# Minibinder design against a Clostridiaceae GNAT acetyltransferase

The target is an acetyltransferase (GNAT) family protein from Clostridiaceae.

Target sequence: MRTVIYRQLRESEQAEASRQLTASYRAAYRGLMDEAYLTSLQEDHWVEILQASMERGDICLVAADGDTIVGAAVCGRSEGRGDQDCAELYAIYLLPEYTEHGAGHGLYCEIEARMRAQGFRSCVLEVLSSNARAIRFYEAHGFEKICSFMVEENGMNLSCDLMQKAQLQLISPKSV

Starting binder: SASYVYLIELAYEYAFRYRDLPSLSDDFVRRFAEFLKRRYGLDDDEAEEVVAMVDFFLRRQQRRFLLQ

Predicted starting complex, target first:
């Protein structure tokens, strides 16, 4: 049985992580976004975004199977919405062959533990409204839909949901 | 709170409506804030918050992870 480990992305690994994100993104959104758009994504599409994330102190984790990056998750401080002590989960993706059998749960639990350790008390995320699989995954991890909104991506008008996990910190026995 | 969610919904709506703008000019910000107060009954602080959220959402469109 092969063990997937979860650890910080290294700066030298940004190109590999970007290739994994591109593959995972295409697989996740097949049938939900224009095929031409998904095909047009370059393998290095995410490199600059990952570098910016690391520079501003975001939590950037990888799921690794041996020497291979098979998943990635990125979160940071939620900004712009006026929310206090709130994290935002910007991305969580795994290669298609790793999206079952607990690897997604493992990656999520690890990044949530890191959010807790930094003192975040709640978490938000934005998800495509038609991505029923992702929404069920987030609901299983305690997220609830707050509202829906529209975005435009590459000429597509897409409906998205804002979801929130309102309580990241463990309930203390003394809170009673 | 319900007020908090309502302001976020307005900000998302107007960020989508204004999606072709790279940012909001000072003059536009002033007129937009007055419009929000008149149309939705927001006070000064609420209107300022919505305007700030819209500006933030417009600026981040180039660096989003999920729909990035």
């Amino acid at each position: 049985m092969r063990t997937v480990i979860y650890r910080q992305l290294r700066e030298s690994e940004q190109a590999e992580a970007s290739r994994q994100l591109t593959a995972s993104y295409r697989a996740a959104y097949r049938g939900l976004m224009d095929e031409a758009y998904l095909t047009s994504l370059q393998e290095d599409h995410w490199v600059e975004i990952l570098q910016a994330s690391m520079e501003r102190g975001d939590i950037c984790l990888v799921a690794a199977d041996g020497d291979t990056i098979v998943g990635a998750a990125v979160c940071g401080r939620s900004e712009g919405r006026g929310d206090q002590d709130c994290a935002e989960l910007y991305a969580i993706y795994l290669l298609p062959e790793y999206t079952e059998h607990g690897a997604g749960h493992g990656l999520y639990c690890e990044i949530e533990a890191r959010m807790r350790a930094q003192g975040f008390r709640s978490c938000v995320l934005e998800v495509l409204s038609s991505n029923a699989r992702a929404i069920r995954f987030y609901e299983a991890h305690g997220f609830e839909k707050i509202c829906s909104f529209m975005v435009e991506e590459n000429g597509m008008n897409l409906s998205c949901d804002l979801m929130q996990k309102a309580q990241l910190q463990l309930i203390s026995p003394k809170s009673v | 709170s319900a007020s908090y969610v309502y302001l976020i919904e307005l900000a998302y709506e107007y960020a989508f409506r204004y999606r072709d703008l790279p940012s909001l000019s000072d003059d536009f910000v002033r007129r937009f804030a007055e419009f929000l107060k008149r149309r939705y009954g927001l006070d000064d602080d609420e209107a300022e918050e919505v305007v700030a959220m819209v500006d933030f959402f417009l600026r981040r469109q180039q660096r989003r992870f999920l729909l990035q």

All structures and effects described here are computed predictions, not measurements.

## 1. Binder positions 56, 61, 67 and 68

The binder takes tryptophan in place of Phe56, arginine in place of Gln61, proline in place of Leu67 and asparagine in place of Gln68. Phe56 rests on target Glu79 and Gly80, and Leu67 on target Met33 and Cys160; neither glutamine makes steady contact.

The binder's predicted hold is stronger, and this variant becomes the reference, the design that further edits build on. Pro67 and Asn68 both hydrogen-bond through their backbones to target Tyr29, and Asn68 also bonds to the backbone of target Ile92 and Glu126. Anchoring the tail plausibly helps, though no edit is isolated.

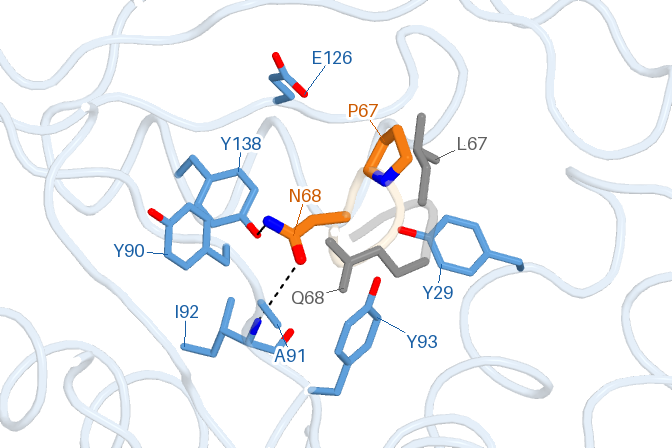
Asparagine in place of Gln68 and proline in place of Leu67 near target Tyr29, Ile92 and Glu126, with old side chains gray, new ones orange and target residues blue. Only one of the repeated predictions is pictured each time, with dashes for its possible hydrogen bonds; the text counts only contacts that most of the models share.

## 2. Binder positions 63 and 66

The edits are tyrosine in place of Arg63, which pairs with target Glu48, and glycine in place of Leu66, which lies against target Tyr25, Tyr37 and Glu153.

This variant is a keeper, predicted to bind better, and becomes the reference. Tyr63 settles on target Ala52, Gly66 makes little contact, and binder Pro67 reaches target Leu128. Glycine's flexibility may help the tail seat itself.

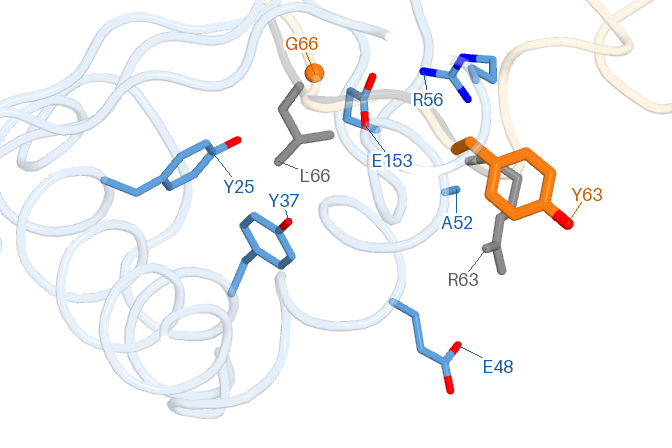
Glycine in place of Leu66 and tyrosine in place of Arg63, with target Tyr25, Tyr37, Glu48 and Ala52.

## 3. Binder positions 12, 19, 64 and 68

This variant has phenylalanine in place of Tyr12, lysine in place of Arg19, phenylalanine in place of Arg64 and tyrosine in place of Asn68. Tyr12 hydrogen-bonds to target Arg81 and Glu126, Arg19 pairs with target Glu152, Arg64 pairs with target Glu126 and Glu153, and Asn68 anchors the tail.

Predicted binding is sharply reduced, and the reference stands. No reliable binding arrangement emerges. A lost hydroxyl at 12 or crowding at 68 could be responsible.

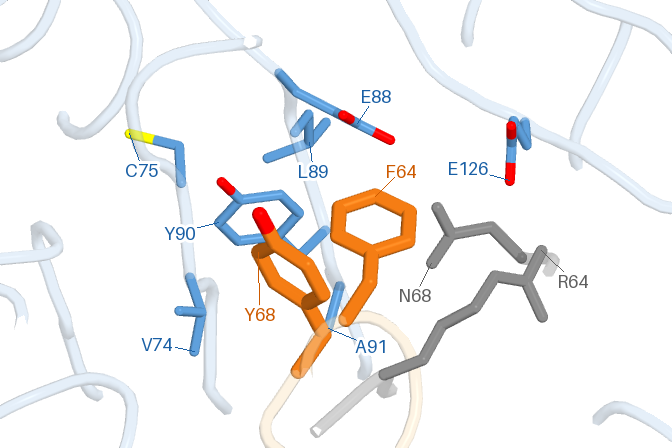
Tyrosine in place of Asn68 and phenylalanine in place of Arg64, overlaid on the reference pose near target Glu88, Tyr90 and Glu126.

## 4. Binder positions 4, 60, 64 and 65

The edits put phenylalanine in place of Tyr4 and Arg64, and tyrosine in place of Arg60 and Phe65. Tyr4 bonds to the backbone of target Arg81, and both arginines pair with target glutamates. Phe65 fills a hydrophobic pocket of target Trp46, Ile49, Leu50, Val74, Tyr90 and Ala91.

Expected affinity falls steeply, so the edits are discarded. The binder cannot be placed with confidence, perhaps because the pocket accommodates a hydroxyl poorly or because an acidic patch loses its partners.

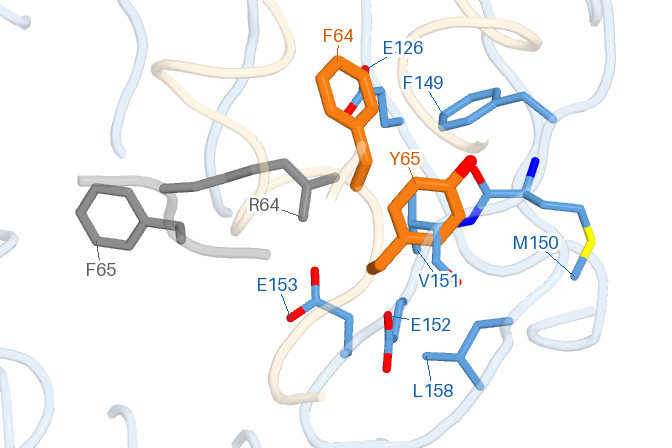
Tyrosine in place of Phe65 and phenylalanine in place of Arg64, overlaid on the reference pose with target Glu126, Phe149 and Glu153.

## 5. Binder positions 4, 49, 56 and 67

Here the binder has glutamate in place of Tyr4, glutamine in place of Glu49, isoleucine in place of Trp56 and valine in place of Pro67. On the target, Tyr4 and Trp56 touch Arg81, Pro67 touches Val127, Leu128 and Cys160, and the binder's Glu49 finds no steady partner.

With these edits, the hold is predicted to loosen, and the reference stays. Val67 keeps only Cys160 of those packing partners, and binder Asn68 loses a backbone bond to target Glu126. Proline's rigidity may keep the tail aligned.

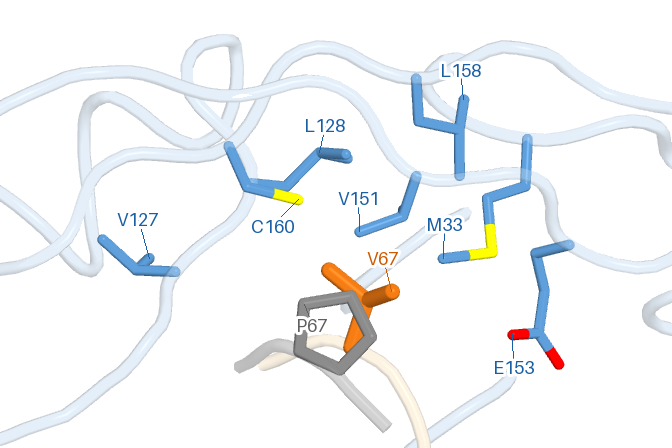
Valine in place of Pro67, with target Val127, Leu128 and Cys160.

## 6. Binder positions 8 and 12

The edits are histidine in place of Ile8, which grazes target Cys147 and Leu162, and glutamine in place of Tyr12, whose ring covers those residues and target Phe149.

The modelled hold is far weaker, and the variant is set aside. Its position on the target is uncertain. Two polar side chains probably suit this largely nonpolar surface poorly.

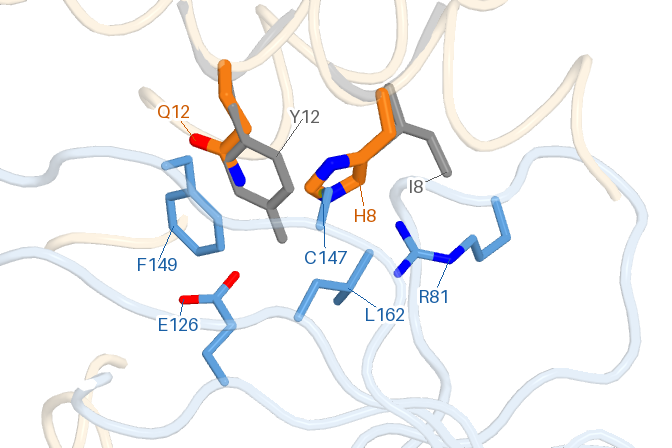
Glutamine in place of Tyr12 and histidine in place of Ile8, with target Cys147, Phe149 and Leu162.

## 7. Binder positions 4, 60, 63 and 68

This variant carries alanine in place of Tyr4, leucine in place of Arg60, glutamate in place of Tyr63 and glutamine in place of Asn68. The old residues contact, respectively, target Arg81, Glu88 and Glu126, Ala52, and the site around Tyr29.

It is one to drop, predicted to bind worse. Gln68 stays well anchored, but Ala4 and Leu60 lose steady contact and Glu63 only brushes the target. Losing the salt bridges at 60 may contribute, even though binder Arg61 now pairs with target Glu126.

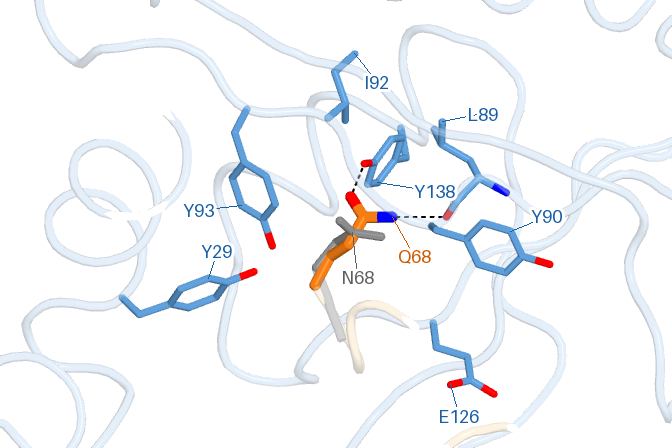
Glutamine in place of Asn68, with target Tyr29, Leu89, Glu126 and Tyr138.

## 8. Binder positions 9, 12, 64 and 67

The edits are glutamine in place of Glu9, threonine in place of Tyr12, serine in place of Arg64 and valine in place of Pro67. Glu9 and Tyr12 lie on target Cys147, Arg64 pairs with target Glu126 and Glu153, and Pro67 meets target Val127.

Computed binding is greatly reduced, and nothing carries forward. No dependable pose forms. Val67 kept a pose in variant 5, so suspicion falls on the other edits, including the lost ring at 12.

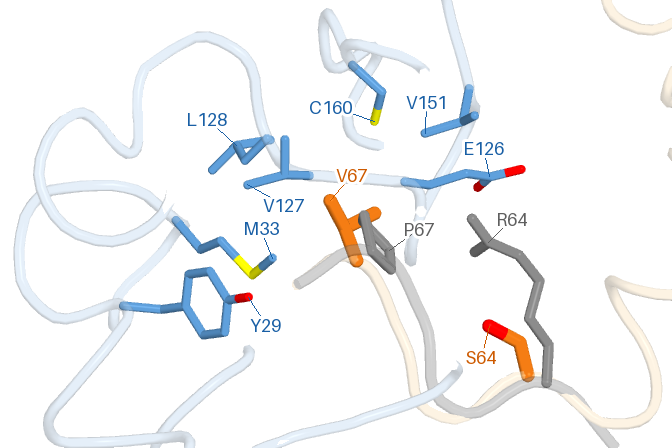
Valine in place of Pro67 and serine in place of Arg64, with target Tyr29, Glu126 and Val127.

## 9. Binder positions 63 and 65

The binder takes leucine in place of Tyr63, which touches target Ala52, and methionine in place of Phe65, the occupant of the hydrophobic pocket.

Predicted affinity is much lower, leaving the reference unchanged. Leu63 keeps target Ala52 and adds Arg56, while Met65 stays in the pocket but loses target Tyr90. A flexible chain probably fills this aromatic-lined space less well than a ring.

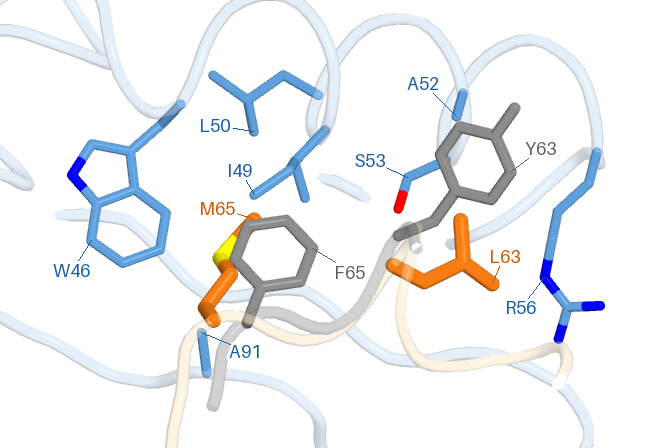
Methionine in place of Phe65 and leucine in place of Tyr63, with target Trp46, Ile49, Ala52 and Arg56.

## 10. Binder positions 16, 53, 57 and 68

This variant has serine in place of Phe16, glutamate in place of Met53, histidine in place of Phe57 and threonine in place of Asn68. Phe16 covers target Met150, Val151 and Asn157, Met53 and Phe57 lie by target Arg81, and Asn68 bonds to the target backbone.

Given these edits, the hold is expected to loosen greatly, and they are not kept. The pose is unresolved. Lost hydrophobic packing and a branched residue at the tail's tip are both plausible causes.

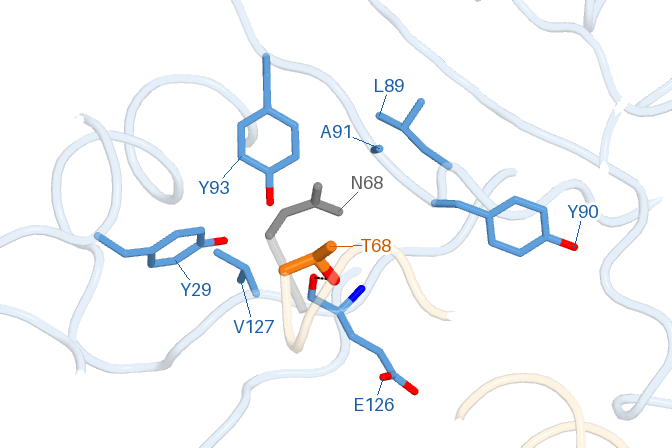
Threonine in place of Asn68, with target Tyr29, Glu126 and Val127.

## 11. Binder positions 16 and 65

The edits are tyrosine in place of Phe16, on target Met150 and Val151, and alanine in place of Phe65, in the pocket.

The predicted hold is much weaker, and the reference stands. Tyr16 preserves that packing and hydrogen-bonds to target Asn157, whereas Ala65 reaches only target Trp46. The nearly emptied pocket is the likelier cause.

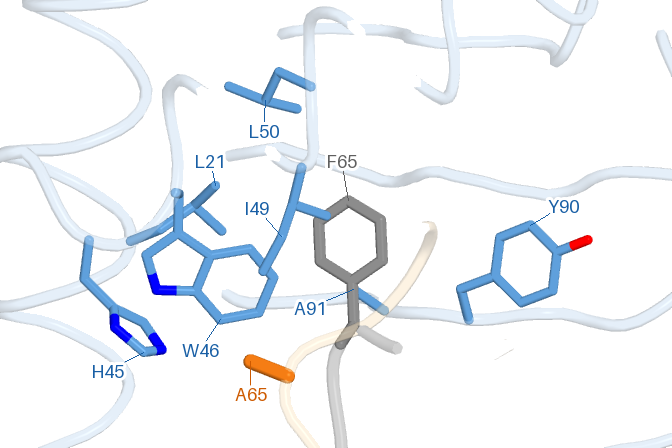
Alanine in place of Phe65, with target Trp46, Ile49, Leu50 and Tyr90.

## 12. Binder positions 4, 9, 60 and 63

The binder takes phenylalanine in place of Tyr4, histidine in place of Glu9 and Arg60, and tryptophan in place of Tyr63. These originally meet, in order, target Arg81, Cys147, Glu88 and Glu126, and Ala52.

The variant is dropped, with far worse predicted binding. The pose shifts: Trp63 enters the pocket, binder Phe65 loses target Trp46, and His60 has no steady partner. Tryptophan appears to compete for the pocket at the expense of the wider fit.

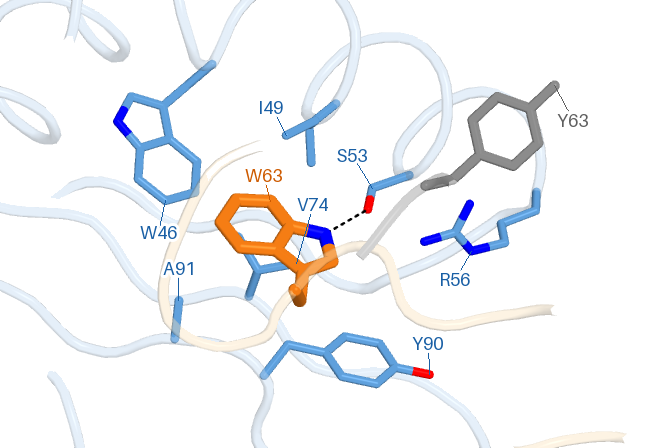
Tryptophan in place of Tyr63 near target Trp46, Val74 and Tyr90, with the old binder overlaid on the new pose.

## 13. Binder positions 12 and 64

The edits are isoleucine in place of Tyr12, which packs against target Phe149 and bonds to target Glu126, and leucine in place of Arg64, which pairs with target Glu126 and Glu153.

Modelled binding is heavily reduced, and the reference remains. No convincing pose appears. Hydrophobicity alone may be insufficient at 12, although the edit at 64 clouds that inference.

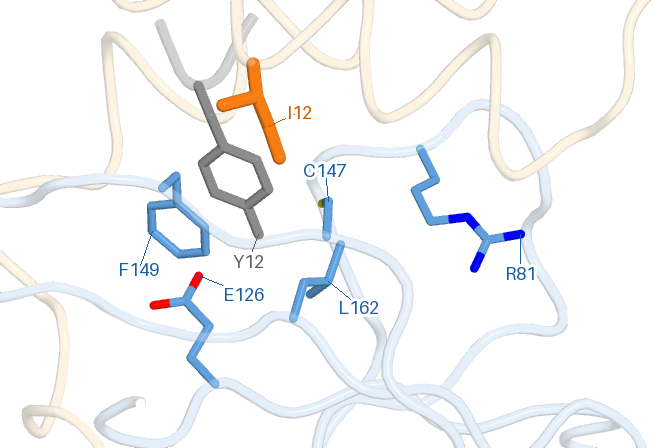
Isoleucine in place of Tyr12, with target Glu126, Cys147 and Phe149.

## 14. Binder positions 12, 64, 65 and 66

This variant has methionine in place of Tyr12, lysine in place of Arg64, leucine in place of Phe65 and serine in place of Gly66. Tyr12 and Arg64 engage target Glu126, Phe65 fills the pocket, and Gly66 skims target Tyr90 and Glu153.

Expected affinity drops sharply, and the edits are discarded. The binder's placement is unclear despite the retained charge at 64. Removing two well-packed rings is a likely reason.

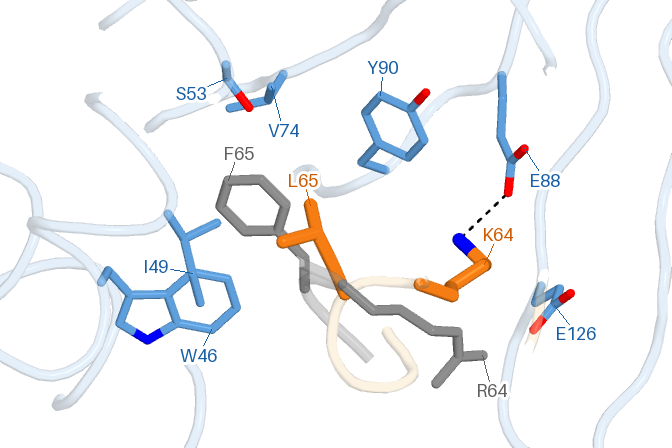
Leucine in place of Phe65 and lysine in place of Arg64, with target Trp46, Tyr90 and Glu126.

## 15. Binder positions 4, 32, 49 and 64

The edits are glutamate in place of Tyr4, leucine in place of Phe32, arginine in place of Glu49 and glycine in place of Arg64. Tyr4 bonds to target Arg81 and Arg64 pairs with target Glu126 and Glu153; the other two lack steady contacts.

With these edits, the hold is predicted to tighten, and this variant becomes the reference. The new residues make little or no contact, while binder Trp56 gains target Ser78. The contacts do not explain the gain, though glycine may ease the turn into the pocket. Neither Tyr4's bond nor Arg64's salt bridges appear essential.

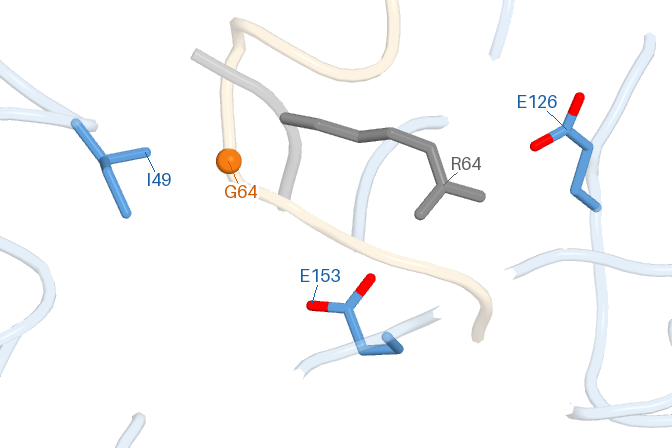
Glycine in place of Arg64, with target Ile49, Glu126 and Glu153.

## 16. Binder positions 5, 16, 53 and 68

The binder takes leucine in place of Val5, valine in place of Phe16, serine in place of Met53 and phenylalanine in place of Asn68. In order, these touch target Ile146, the Met150–Glu152 stretch, Gly80 (lightly), and the site around Tyr29.

The predicted hold is far weaker, and the reference stays. No trustworthy pose results. Reduced coverage at 16 or a ring crowding the tail's polar site could explain it.

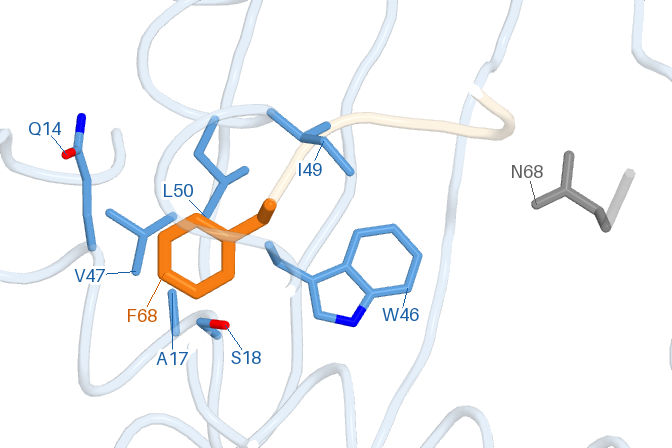
Phenylalanine in place of Asn68, overlaid on the reference pose with target Trp46, Ile49 and Leu50.

## What the target wants from a binder

The best design is variant 15, which also carries the edits of variants 1 and 2. It is predicted to bind far better than the start, with a confidently modelled interface.

Final binder: SASEVYLIELAYEYAFRYRDLPSLSDDFVRRLAEFLKRRYGLDDDEAERVVAMVDWFLRRRQYGFGPN

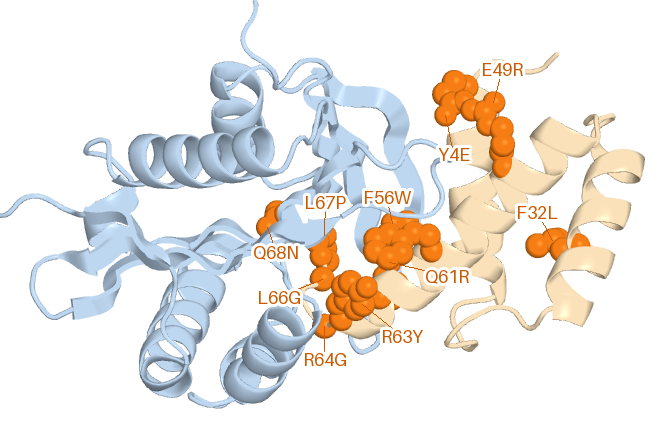
The final complex, with the target pale blue, the binder pale orange and side chains that differ from the start as orange spheres.

The predictions favor three aromatic anchors on the binder: Phe65 in the pocket around target Trp46 and Tyr90, Tyr12 across target Cys147, Phe149 and Leu162 with its hydroxyl on target Glu126, and Phe16 on target Met150 and Val151. They also favor a tail with glycines flanking Phe65, ending in Pro67 and a compact, polar Asn68 bonded to target Tyr29 and the backbone around Glu126 and Leu128.

The target's acidic residues suit basic partners: binder Arg19, Arg59, Arg60 and Arg61 pair with target Glu152, Glu79, Glu88 and Glu126, respectively. Binder Trp56 and Tyr63 add packing on the target's Ser78–Glu79 loop and its Arg56 and Tyr90.

The predictions argue against replacing Tyr12, Arg60 or Phe65, removing the ring at 16, using tryptophan at 63, or putting a ring or branched side chain at 68. Every variant combines several edits, so these preferences for individual positions remain inferences.